Client: The target is a DUF1573 domain-containing protein from Thermoplasmata.

Target sequence: MKGRNGKVMVAIVLSALFASSMNITGTSASTMSHHNNDFELYIEGGIGLTIGAINYGNHTLQVNFTITVGIIRPPMSGEFYVPPGQGHELRIINPFSLPLPITVTLSAENESITRSGIVIFIFVIFFD

Starting minibinder: DWYIYEDVDEEEVERVLEEVLEENPGDSVEEIFKKAIKKMREIDPDRWLVYAGEFERLLKRRGLMSEEVLIFYSIAFLEDN

Consultant: Every structure and every effect on binding here comes from a computational prediction, not a measurement.

Client: The first trial changes the binder's Glu67 to His and Asn81 to Ser. What happens?

Consultant: Glu67 sits in helix 4 and Asn81 ends the chain. Neither has assignable contacts, because the starting design, our parent, has no reliable placement on the target. Predicted binding is essentially unchanged, and the placement stays uncertain.

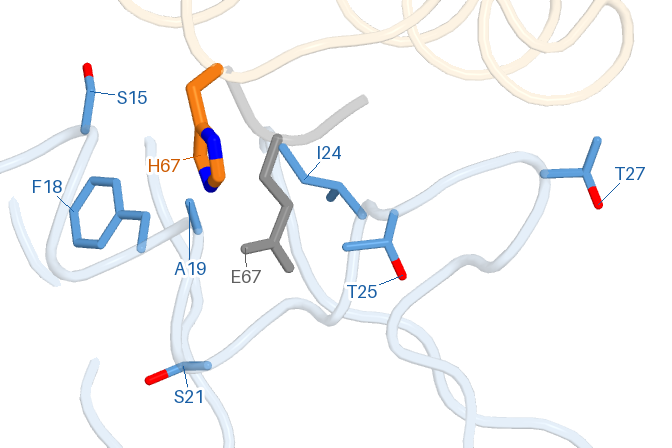
Binder Glu67 to His with target Phe18, Ile24 and Thr25, showing the old side chain in gray, the new in orange and target residues in blue. Dashes in these pictures mark polar contacts in a single prediction; some don't hold up in repeat predictions, and the text doesn't count them.

Client: What about Tyr3 to Leu in strand 1, with Leu49 to Gln in helix 3?

Consultant: Predicted binding stays about level. Removing an aromatic ring and making a hydrophobic position polar leaves the docking unresolved.

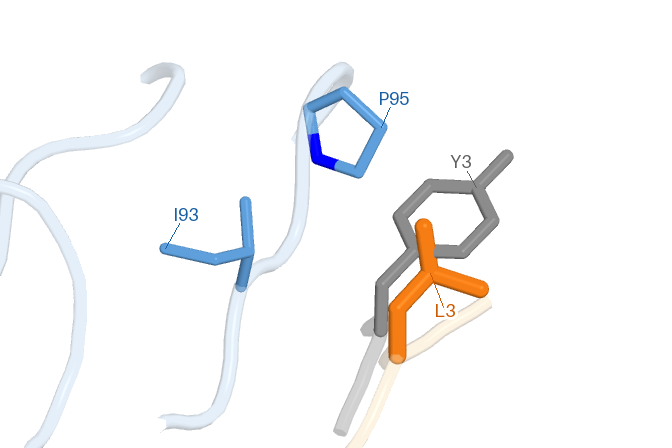
Binder Tyr3 to Leu, with target Ile93 and Pro95.

Client: And Asp1 to Ile at the amino terminus, with Glu67 to Gln?

Consultant: This pair reduces predicted binding. Both mutations remove a negative charge, but there are no trustworthy contacts to explain the drop.

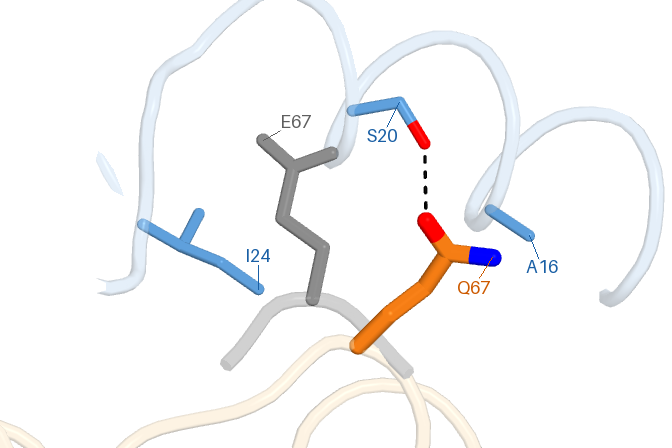
Binder Glu67 to Gln, the parent overlaid on the new pose, with target Ala16, Ser20 and Ile24.

Client: How about Arg41 to Lys in a loop and Val50 to Ile in helix 3?

Consultant: There is no appreciable change in predicted binding. Both swaps are conservative, and the binder still has no definite site.

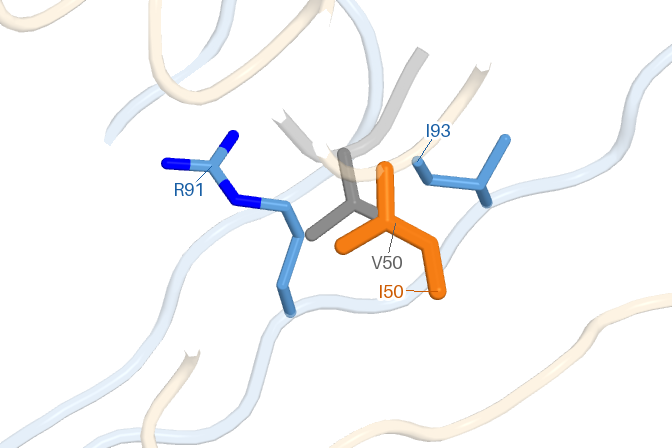
Binder Val50 to Ile, with target Arg91 and Ile93.

Client: What does Leu49 to Val do alongside Phe77 to Ile in helix 4?

Consultant: It leaves predicted binding much the same. Both side chains shrink while staying hydrophobic, and no dependable interface appears.

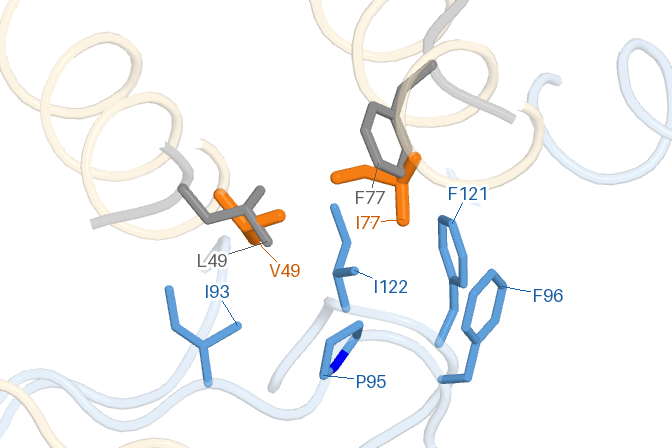
Binder Leu49 to Val and Phe77 to Ile, with target Ile93, Pro95, Phe121 and Ile122.

Client: Next is Glu6 to Ser, just after strand 1, with Phe33 to Met in helix 2.

Consultant: Predicted binding holds steady. Losing the acid and replacing the ring with a flexible chain does not settle the binder's position.

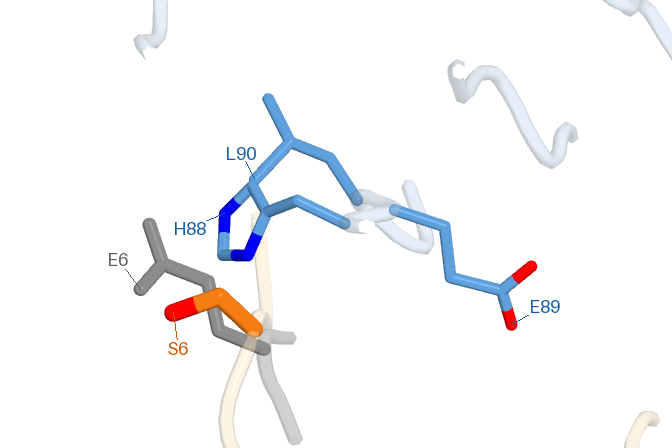
Binder Glu6 to Ser, with target His88, Glu89 and Leu90.

Client: What of Trp2 to Lys, just before strand 1, and Tyr5 to Gln within it?

Consultant: Predicted binding is reduced. The lost aromatic surface may matter, though that is a guess while the docking remains uncertain.

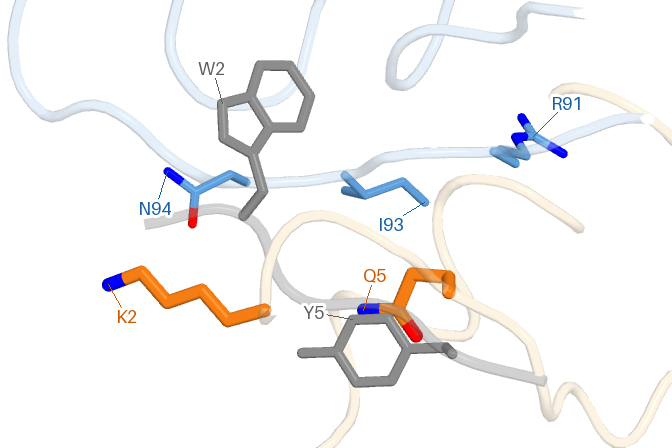
Binder Trp2 to Lys and Tyr5 to Gln, the parent overlaid on the new pose, with target Arg91, Ile93 and Asn94.

Client: And Ile4 to Ser in that strand, with Asp7 to Pro in the following loop?

Consultant: Predicted binding hardly moves. A more polar strand and a presumably stiffer loop yield no convincing placement.

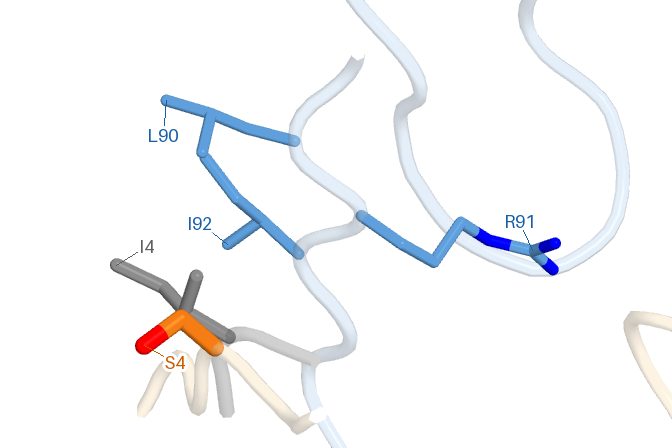
Binder Ile4 to Ser, with target Leu90, Arg91 and Ile92.

Client: How does Asp1 to Gln fare with Glu56 to Ala in helix 3?

Consultant: Removing these acids leaves predicted binding about unchanged and the interface undefined. The starting design remains the parent.

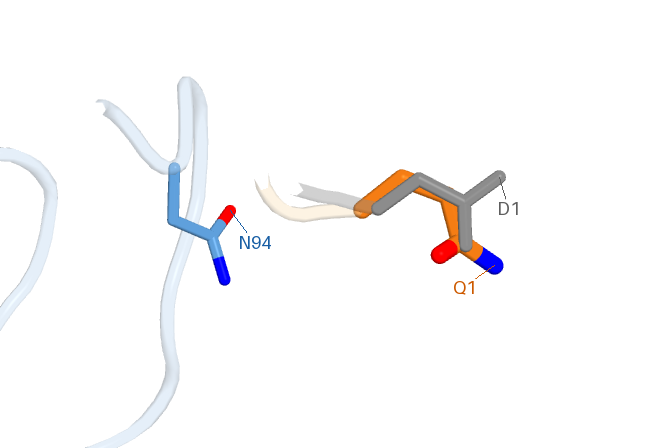
Binder Asp1 to Gln, with target Asn94.

Client: What about Gly53 to Gln in helix 3, with Glu67 to Asp?

Consultant: Neither old residue has reliable contacts. Predicted binding is greatly improved, and this design becomes the parent.

The binder now has a defined pose. Its Gln53 hydrogen-bonds to target Thr50 and the backbone of Ile47 and Leu49, while packing against target Ile47 and Arg91. Its Asp67 touches target Phe18 and hydrogen-bonds to Ser28. Glutamine's amide can both donate and accept hydrogen bonds, so it plausibly supplies an anchor that glycine cannot, but the trial does not separate the two mutations.

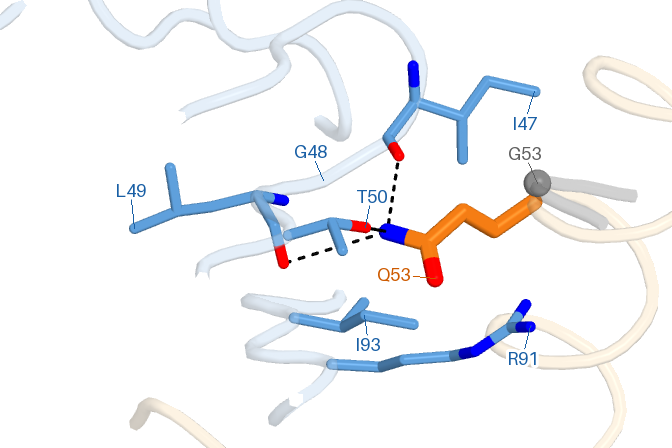
Binder Gly53 to Gln, with target Ile47, Leu49, Thr50 and Arg91.

Client: On that parent, what do Leu70 to Ile and Leu78 to Trp do?

Consultant: Both are in helix 4, where Leu70 lies against target Phe18, Ile47 and Phe123, and Leu78 against target Val10 and Phe121. The pair reduces predicted binding. Ile70 loses target Ile47, and Trp78 trades target Val10 for Lys7. Binder Lys60 also loses its salt bridge to target Glu44. The new residues are still hydrophobic, so shape probably matters on this surface.

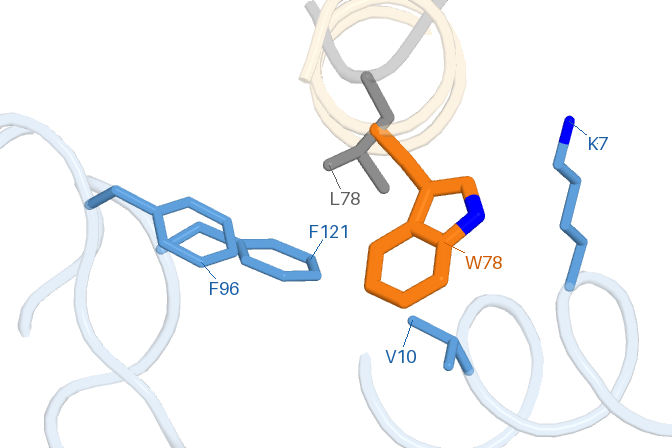
Binder Leu78 to Trp, with target Lys7, Val10, Phe96 and Phe121.

Client: And Tyr5 to Phe with Lys60 to Glu?

Consultant: Tyr5 makes a backbone-to-backbone hydrogen bond with target Arg91. Lys60, in helix 3, forms a salt bridge with target Glu44, and both touches target Ala29 and hydrogen-bonds to its backbone. Predicted binding is sharply reduced.

Phe5 keeps the backbone bond and adds packing against target Arg91 and Ile93, whereas Glu60 has no lasting contact. Placing an acid near target Glu44 is the likelier cause, though the mutations are not tested apart.

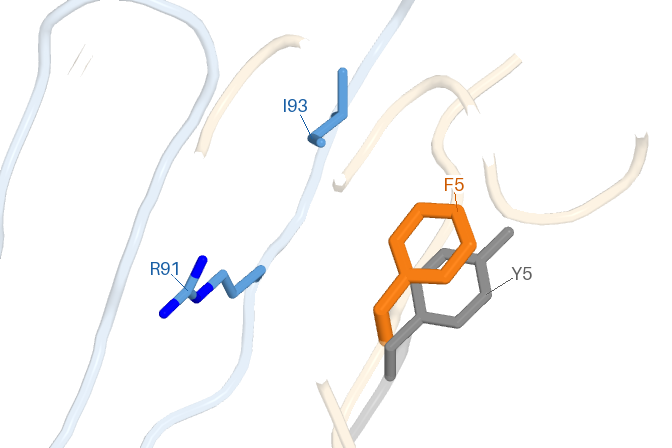
Binder Tyr5 to Phe, with target Arg91 and Ile93.

Client: What happens when Leu49 to Val is paired with Glu79 to His?

Consultant: Binder Leu49 rests on target Ile93, Pro95 and Ile122, and Glu79, in helix 4, touches target Lys7. The result is reduced predicted binding. Val49 keeps the same partners, while His79 disengages. Valine may fill the space less well, or the acid may be missed near the target's lysine. The earlier neutral trial with Val49 had no defined interface to disturb.

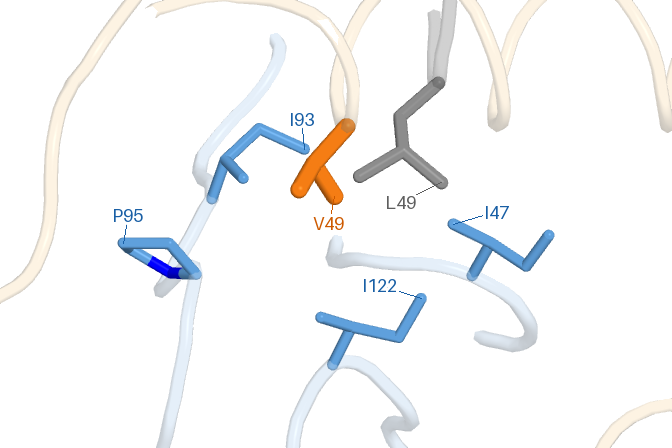
Binder Leu49 to Val, with target Ile93, Pro95 and Ile122.

Client: How about Asp67 to Phe and Ile71 to Glu, both in helix 4?

Consultant: Asp67 contacts target Phe18 and Ser28, while Ile71 covers Ala11, Leu14, Ser15 and Phe18 on a target helix. Together the mutations reduce predicted binding. Phe67 lies against target Ser15 without the old hydrogen bond, and Glu71 only grazes that serine. A likely reading is that a polar link is lost while a charge lands on a mostly nonpolar patch.

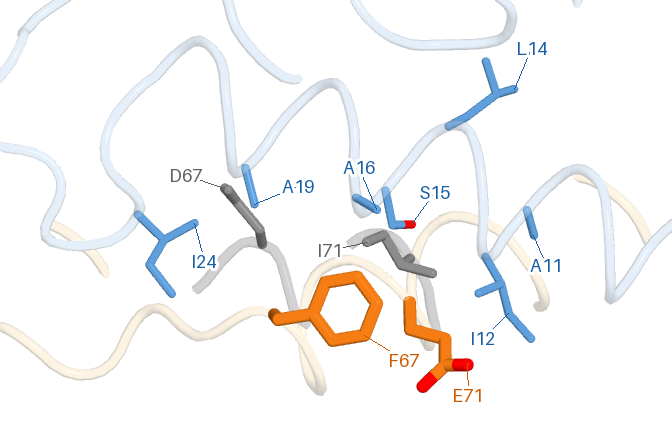
Binder Asp67 to Phe and Ile71 to Glu, with target Ala11, Leu14, Ser15 and Ile24.

Client: What about Gln53 to Asn with Glu56 to Lys?

Consultant: Gln53 hydrogen-bonds to target Ile47, Leu49 and Thr50. A helical turn away, Glu56 touches target Gly46 and bonds to the backbone of target Ile47. There is a large reduction in predicted binding, and the binder can no longer be placed reliably. Asparagine may be too short to reach glutamine's partners, and lysine's side chain cannot accept a backbone hydrogen bond as glutamate can. Either or both could be responsible.

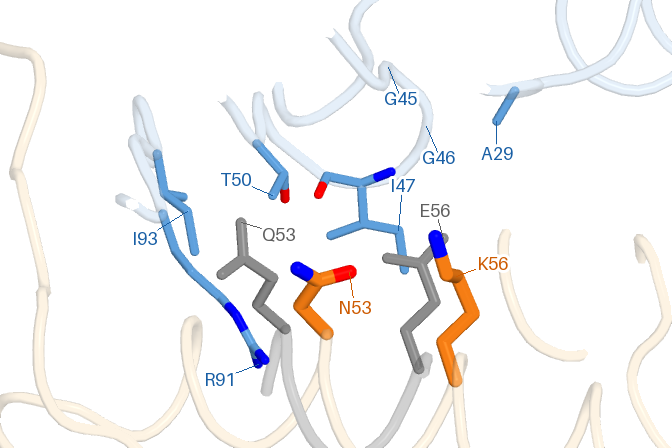
Binder Gln53 to Asn and Glu56 to Lys, with target Gly46, Ile47, Thr50 and Arg91.

Client: And Glu54 to Ala with Ile71 to Tyr?

Consultant: Glu54, in helix 3, has a salt bridge with target Arg91, and Ile71 sits on the target helix around Leu14 and Phe18. Predicted binding improves, making this the parent.

Tyr71 packs against target Ser15 and Phe18 and hydrogen-bonds to the serine, while Ala54 merely brushes target Arg91. A ring bearing a hydroxyl seems suited to neighboring aromatic and polar partners, and alanine generally favors helices. Either could contribute, and that salt bridge appears dispensable in this combination.

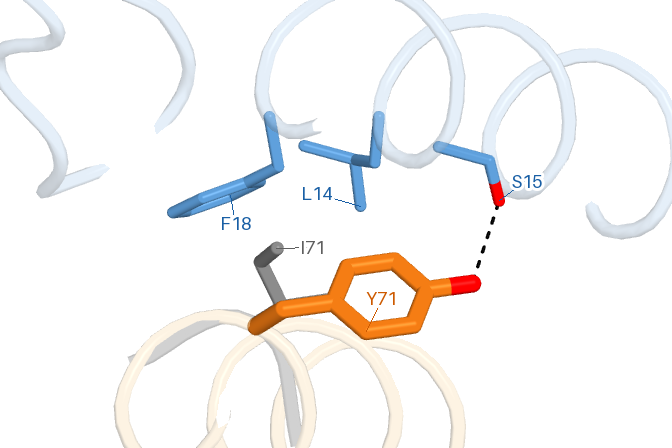
Binder Ile71 to Tyr, the previous parent overlaid on the new pose, with target Leu14, Ser15 and Phe18.

Client: What do Trp48 to Lys and Lys60 to Arg do in helix 3?

Consultant: Trp48 has only a glancing contact with target Ile122, and Lys60 pairs with target Glu44. Predicted binding is improved, and both mutations pass into the parent.

Arg60 keeps the salt bridge and lies against target Ala29, while Lys48 makes no persistent contact. Arginine's broad charged group may fit this site better, and lysine may suit a largely unengaged position better than tryptophan. Their separate effects are unknown.

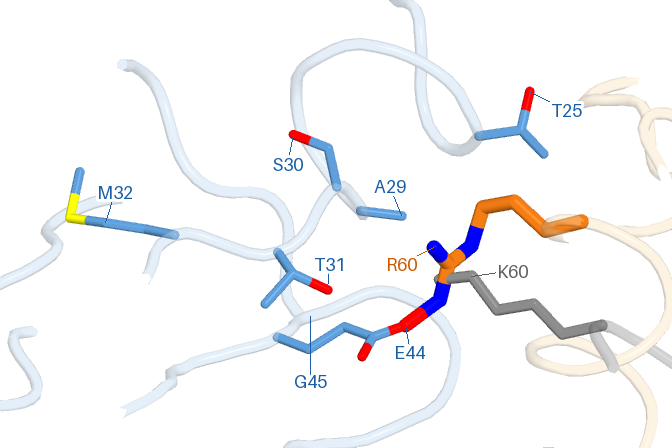
Binder Lys60 to Arg, with target Ala29 and Glu44.

Client: How does Ser66 to Lys fare with Tyr71 to Asp?

Consultant: Ser66, in the loop before helix 4, skims target Thr25. In this parent, Tyr71 packs against target Leu14, Ser15 and Phe18 and keeps its hydrogen bond. Predicted binding is greatly reduced, so the parent stands.

Neither new residue holds a contact, and binder Asp67 loses its bond to the backbone of target Ile24. Along with the Glu71 variant, this suggests that acids are poorly suited to position 71, although each comes with a second mutation.

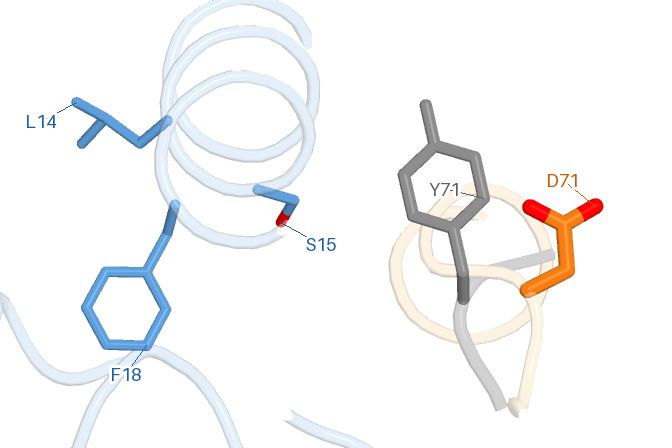
Binder Tyr71 to Asp, with target Leu14, Ser15 and Phe18.

Client: Which design is best overall?

Consultant: The one carrying Trp48 to Lys, Gly53 to Gln, Glu54 to Ala, Lys60 to Arg, Glu67 to Asp and Ile71 to Tyr. Its predicted binding is greatly improved over the start, and its interface is modelled with confidence.

Final sequence: DWYIYEDVDEEEVERVLEEVLEENPGDSVEEIFKKAIKKMREIDPDRKLVYAQAFERLLRRRGLMSDEVLYFYSIAFLEDN

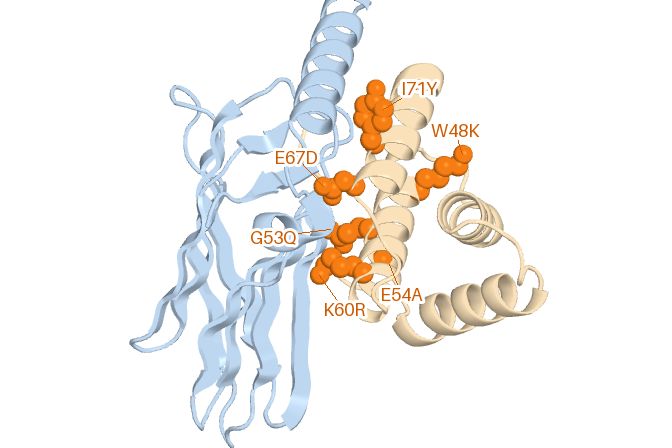
The whole final complex, with the target in pale blue, the binder in pale orange and side chains that differ from the start as orange spheres.

Client: So what does this target want from a binder?

Consultant: On binder helix 3, the predictions favor long polar side chains. Gln53 and Glu56 hydrogen-bond to the target backbone around Ile47, while a positive residue at binder position 60, joined by Arg57 and Arg61, pairs with target Glu44. Binder Leu49 adds nonpolar packing.

On helix 4, they favor the short, hydrogen-bonding Asp67, which ends up at target Ile24 and Thr25, and tyrosine at 71 against target Leu14, Ser15 and Phe18. Binder Leu70, Phe77 and Leu78 cover the target's hydrophobic stretch from Phe121 to Phe123. At the other end of the chain, binder Tyr3 and Tyr5 pair their backbones with target Ile93 and Arg91, and binder Trp2 lies among mostly nonpolar residues.

The predictions disfavor acids at binder positions 60 and 71, shortening Gln53 while reversing the charge at 56, and reshaping the interface leucines. Because every trial pairs two mutations, these preferences for individual positions remain inferences.